We start from a minibinder of 74 residues in four helices, sitting against an S9 family peptidase from Cyanophyceae.

Here is the target sequence: MKSRSRLQSALSRVSIALGICCFTVFPAQSQTVSSKSNQPLLLAQAIPNYCRKSESTFLTMETKSYWVSICGGDNPNSYVGVSKKDRRQSIRVPLKDFDPRGNYFYAVNKDVEYILAKTPKGNFLTVTRGTRELLREPVLKGW

And here is the starting design: NFLEALVRLPDGEFKLMLRIALGTKDTAKERLAFVRKVRAEPGKTEEQKKWVESLEEQVKERVKEEEAEEAAQQ

The binder's second helix lies across the target's strands, where its Leu16 and Ile20 cover a patch formed by target Tyr104, Tyr106, Ile115 and Ala117. Its fourth helix gathers around Thr131, in a target loop, and a few other residues reach the target's N-terminal segment. Every structure and binding effect here is computed, and none is measured. We compare each mutant with the best design so far, the current lead.

## Mutant 1: position 17

We begin with tyrosine in place of Met17, a helix 2 residue that touches target Leu11 and Tyr104. Probably, this leaves the binder holding the target about as tightly. The tyrosine keeps both contacts and adds a hydrogen bond to Tyr104 as the pose shifts, with no evident gain. The starting design remains the current lead.

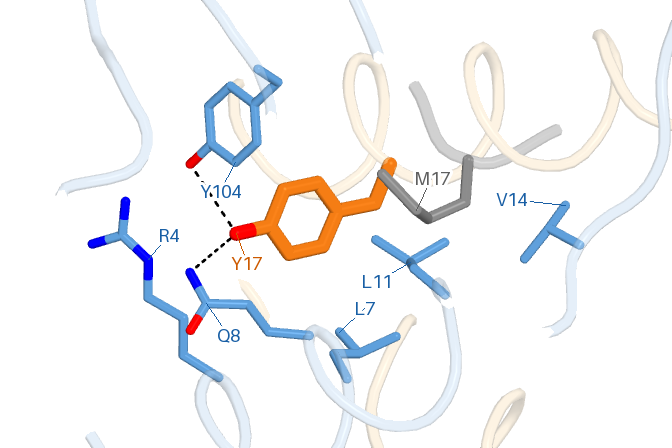
Tyrosine (orange) in place of Met17 (gray), with target residues including Leu11 and Tyr104 in blue. Dashes in these pictures mark polar contacts in a single prediction; some don't hold up in repeat predictions, and the text doesn't count them.

## Mutant 2: position 13

Next comes lysine in place of Glu13, which touches target Leu7 from helix 2 and sits near the similarly charged target Asp97. As modeled, the mutation appears to enhance binding. In a shifted pose, lysine forms a salt bridge with Asp97 and a hydrogen bond to target Tyr104. Turning repulsion into attraction likely helps, and we carry Lys13 forward.

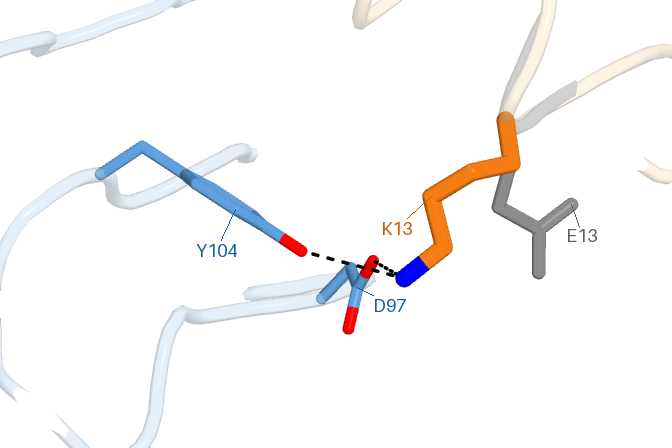
Lysine in place of Glu13 beside target Asp97 and Tyr104, with the old binder laid onto the new pose.

## Mutant 3: position 19

Now take tyrosine in place of Arg19. In the current lead, this helix 2 arginine pairs with target Glu113, rests against Ile115, Thr128 and Thr131, and hydrogen bonds to the backbone of Gly130. The mutant is predicted to underperform the current lead by a wide margin.

The tyrosine meets target Ile115, Thr126 and Thr128 and hydrogen bonds to Glu133. But the pose shifts, and despite new polar contacts elsewhere, binder Leu16 and Ile20 both lose Ile115. The rigid ring may be levering the helix off that patch.

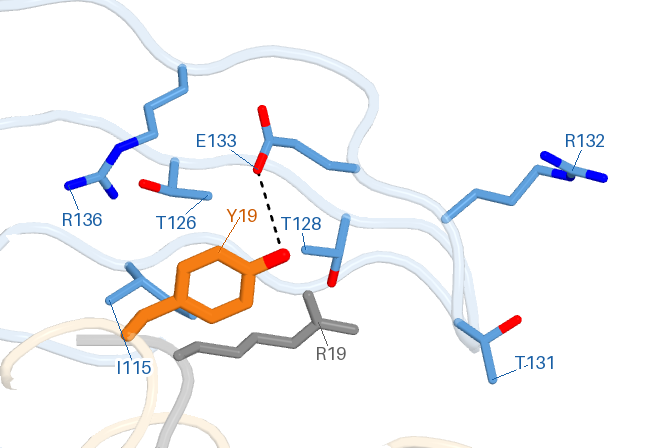
Tyrosine in place of Arg19, with target residues including Ile115, Thr126, Thr128 and Glu133.

## Mutant 4: position 72

In helix 4 we have phenylalanine in place of Ala72, which makes no lasting contact with the target. The binder bearing it is expected to engage the target about as tightly as the current lead does. The pose shifts and a hydrogen bond from the binder's Gly23 backbone to target Arg136 disappears, but the ring itself finds no partner, presumably being too far away. Alanine stays.

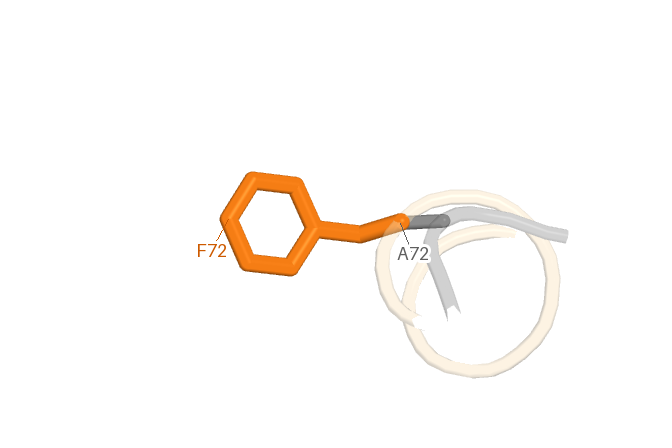
Phenylalanine in place of Ala72, with the old binder overlaid and no target residue near enough to draw.

## Mutant 5: position 12

Back in helix 2, consider glutamate in place of Gly12, which has no consistent partner on the target. If this mutation is introduced, the predicted verdict for binding is improvement. The pose adjusts, and glutamate lies against target Lys96 and Tyr106, with a salt bridge to the first and a hydrogen bond to the second. The likely benefit is a side chain reaching surface that glycine leaves bare. Glu12 joins Lys13 in the current lead.

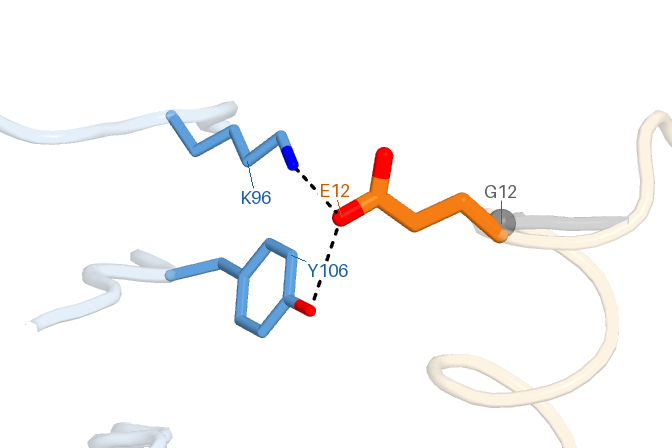
Glutamate in place of Gly12 beside target Lys96 and Tyr106, with the old binder overlaid.

## Mutant 6: position 16

Here is methionine in place of Leu16, the helix 2 residue nestled among target Tyr104, Tyr106 and Ile115. The prediction is that this leaves the binder holding less tightly. Methionine keeps both tyrosines but loses Ile115, and binder Met17 comes off Tyr104. An unbranched chain apparently fills this spot less well than leucine.

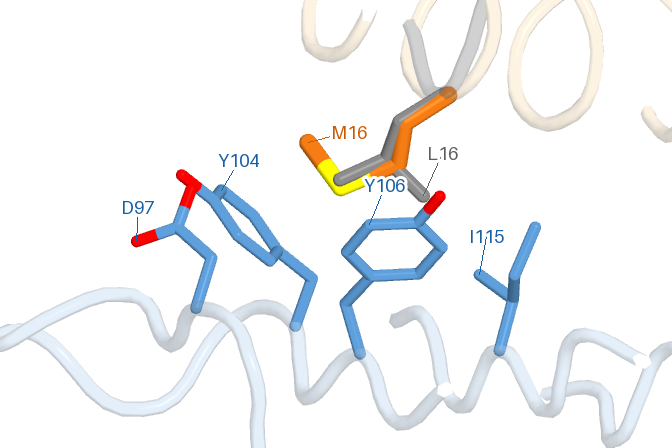
Methionine in place of Leu16 among target Tyr104, Tyr106 and Ile115, with the old binder overlaid.

## Mutant 7: position 5

In helix 1 we try glycine in place of Ala5, which has no stable target contact. In the model, this appears to leave binding essentially unaffected. Glycine makes no contact either, and although it can loosen a helix, no cost shows here. We keep alanine.

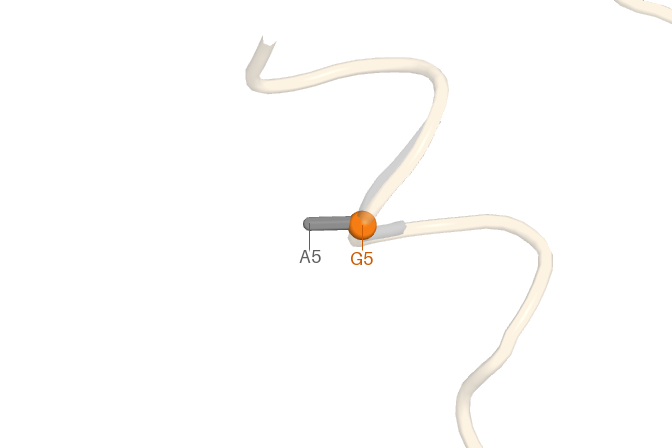
Glycine in place of Ala5, with the old binder overlaid and no target residue near enough to draw.

## Mutant 8: position 16

Now we put alanine in place of Leu16, whose partners are still target Tyr104, Tyr106 and Ile115. This binder is computed to fall far short of the current lead. It has no reliable pose, so we cannot describe new contacts. A single methyl group plausibly leaves a hole in the hydrophobic center of the interface.

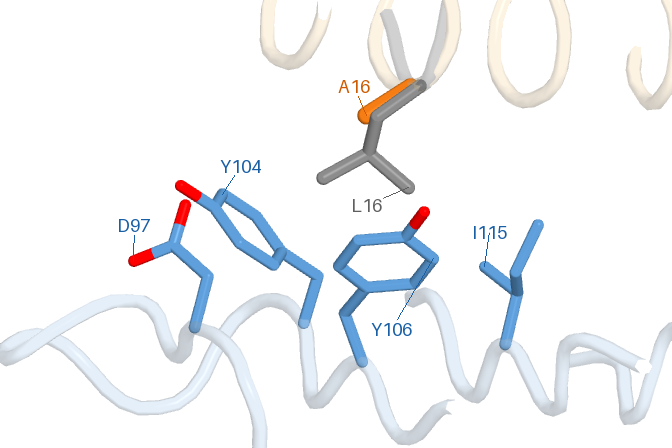
Alanine in place of Leu16, laid onto the earlier pose beside target Tyr104, Tyr106 and Ile115.

## Mutant 9: position 23

Further along helix 2 comes leucine in place of Gly23, whose backbone hydrogen bonds to target Arg136. The binder bearing it is predicted to engage the target far more tightly than the current lead does.

Leucine settles against target Thr119, Phe124 and Arg136, while binder Ser54 and Gln58 gain packing against target Thr131 and Arg132, respectively. Binder Thr24 gives up Thr119, and binder Arg31 loses a salt bridge to target Glu133. Filling vacant space with a nonpolar side chain likely outweighs those losses. We carry Leu23 forward.

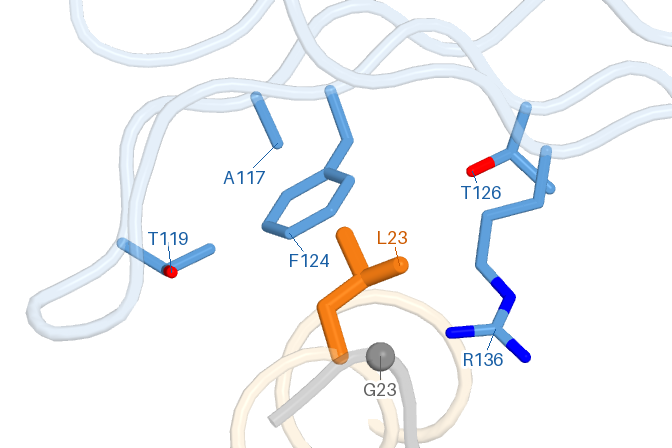
Leucine in place of Gly23, with target residues including Thr119, Phe124 and Arg136.

## Mutant 10: position 12

Consider tryptophan in place of Glu12. The glutamate has its packing and polar bonds with target Lys96 and Tyr106, but also lies near the negative target Glu113. With this mutation, the computed verdict for binding is no real change. Tryptophan covers target Lys96, Asp97 and Tyr106, while binder Lys13 loses its hydrogen bond to target Tyr104. Broader packing may offset the missing polar bonds. Glu12 stays.

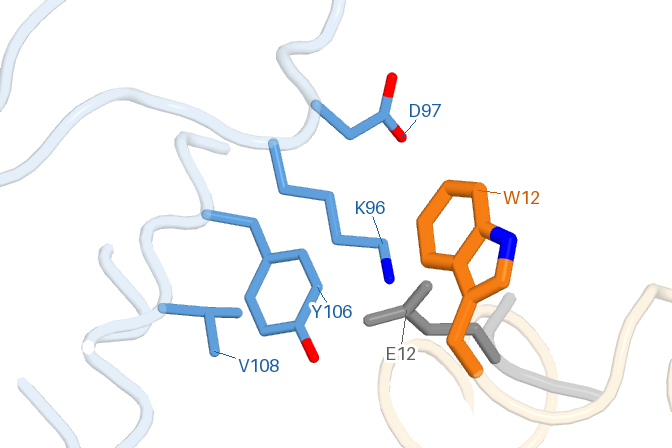
Tryptophan in place of Glu12, with target Lys96, Asp97, Tyr106 and Val108.

## Mutant 11: position 13

Next is arginine in place of Lys13, which pairs with target Asp97 and hydrogen bonds to target Tyr104. Probably, going by the model, this leaves the binder holding less tightly. Arginine keeps the salt bridge but lacks the hydrogen bond. The previous mutant loses that bond without penalty, so the fit of arginine's broader tip may also matter.

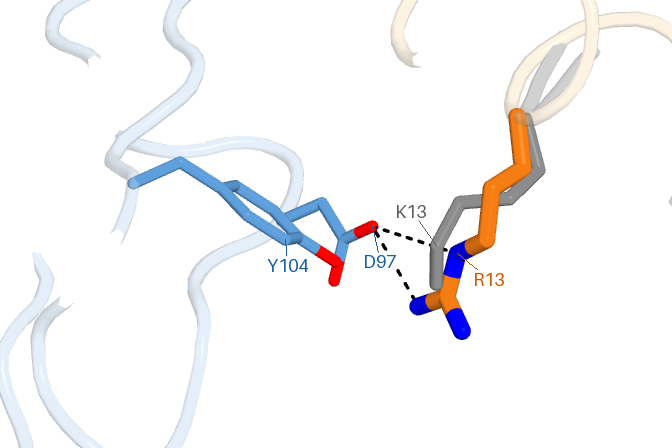
Arginine in place of Lys13, with target Asp97 and Tyr104.

## Mutant 12: position 55

On helix 4 we have phenylalanine in place of Leu55, which leans on target Thr131. As modeled, it appears to impair binding severely. The ring still touches Thr131, binder Lys15 pairs with target Glu113, and binder Trp51 reaches target Gly130. However, binder Ile20 loses target Ile115. The extra bulk may disturb how helix 2 sits, though the contacts hardly explain so large a drop.

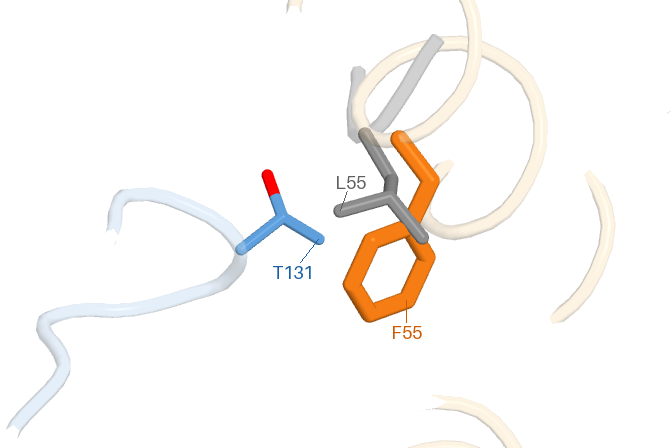
Phenylalanine in place of Leu55, with target Thr131.

## Mutant 13: position 19

Now take glutamate in place of Arg19, which here touches target Ile115, Thr128 and Thr131 and hydrogen bonds to the backbone of Gly130 and Thr131. This binder is predicted to roughly match the current lead. Glutamate retains only Ile115, while binder Arg31 regains target Glu133 and binder Trp51 meets Gly130. Those gains may compensate, and a positive charge seems dispensable at this position. Arg19 stays.

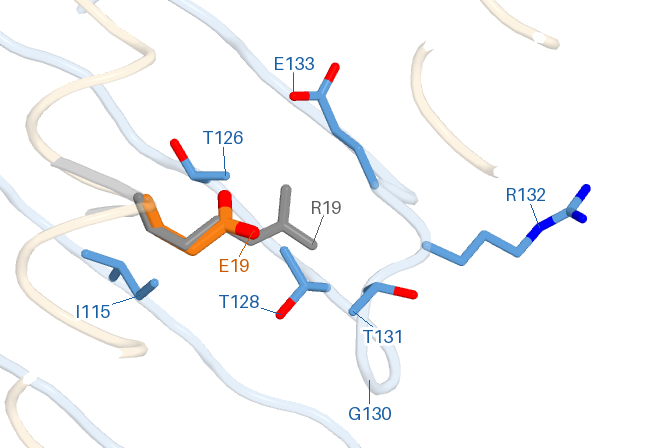
Glutamate in place of Arg19, with target residues including Ile115, Thr128, Gly130 and Thr131.

## Mutant 14: position 26

In the loop after helix 2 we put histidine in place of Asp26, which forms a salt bridge with target Lys121. The binder bearing it is expected to engage the target about as tightly as the current lead does. Histidine finds no lasting partner, so the bridge seems worth little, as is common for ion pairs exposed to water. We keep Asp26.

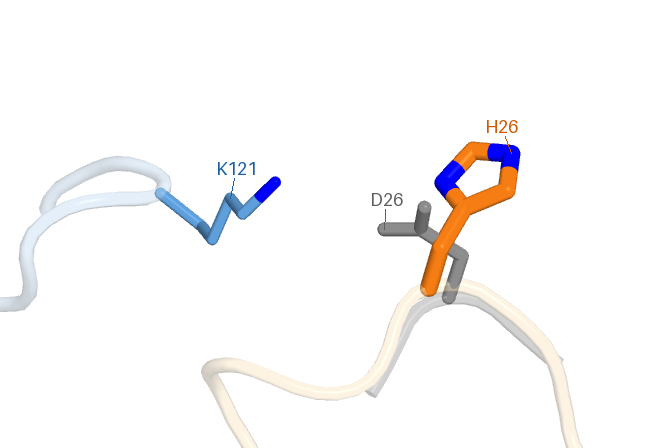
Histidine in place of Asp26, with target Lys121.

## Mutant 15: position 16

Here is phenylalanine in place of Leu16, which contacts target Tyr104, Tyr106 and Ile115. If it is introduced, the predicted verdict for binding is severe impairment. The ring touches both tyrosines but misses Ile115, and packing is lost between binder Met17 and Tyr104 and between binder Ser54 and target Thr131. This spot appears to need a particular shape as well as hydrophobicity.

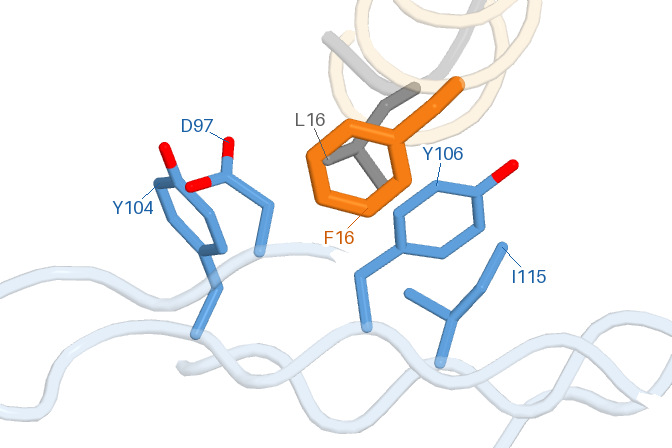
Phenylalanine in place of Leu16, with target Asp97, Tyr104, Tyr106 and Ile115.

## Mutant 16: position 12

Now we try tyrosine in place of Glu12, the partner of target Lys96 and Tyr106. The model suggests this leaves the binder holding about as tightly. Tyrosine lies against target Lys96, Asp97 and Tyr106 and hydrogen bonds to Asp97. Covering this surface seems to matter more than carrying a charge, and Glu12 stays.

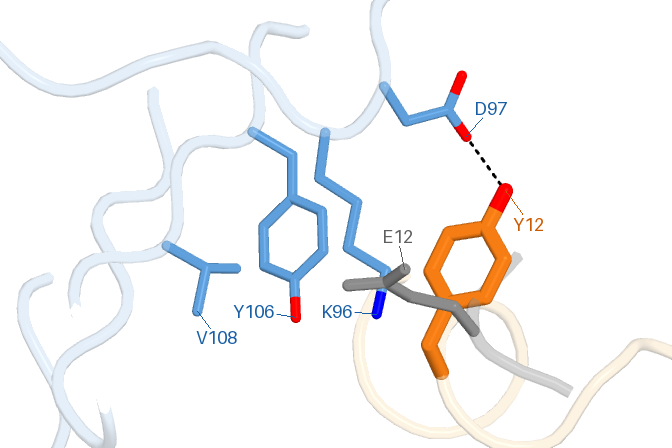
Tyrosine in place of Glu12, with target Lys96, Asp97, Tyr106 and Val108.

## What this target wants

The best design overall carries glutamate in place of Gly12, lysine in place of Glu13 and leucine in place of Gly23. It is predicted to bind far better than the start, with a confidently modeled interface.

Here is its sequence: NFLEALVRLPDEKFKLMLRIALLTKDTAKERLAFVRKVRAEPGKTEEQKKWVESLEEQVKERVKEEEAEEAAQQ

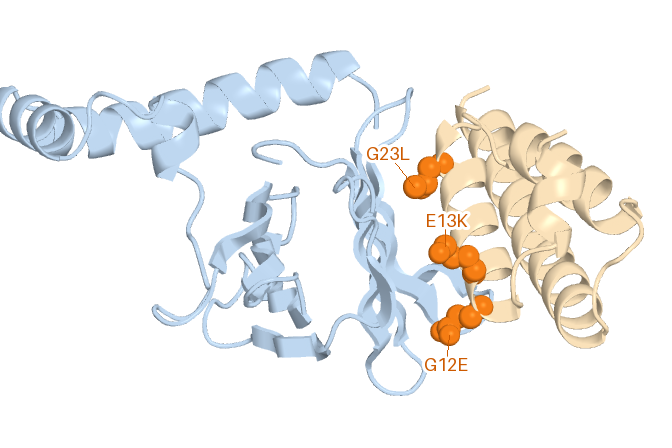
The whole final complex, with the target pale blue, the binder pale orange and the side chains that differ from the start as orange spheres.

The predictions favor an interface carried by helix 2. At its center they favor leucine at position 16, which joins binder Ile20 against target Tyr104 and Ile115. Several of the poorer mutants lose a contact between that pair and Ile115. Position 23 does well with a nonpolar side chain, here leucine, reaching target Phe124. Position 13 prefers lysine to glutamate or arginine opposite target Asp97. Position 12 wants a side chain covering target Lys96 and Tyr106, and glutamate, tryptophan and tyrosine serve about equally.

The predictions argue against alanine, methionine or phenylalanine at binder position 16, tyrosine at 19, and phenylalanine at 55, where leucine suits the contact with target Thr131. They are largely indifferent to the mutations away from the interface, to tyrosine at 17, and to the charges at 19 and 26. Above all, they favor covering bare target surface while leaving the central hydrophobic packing undisturbed.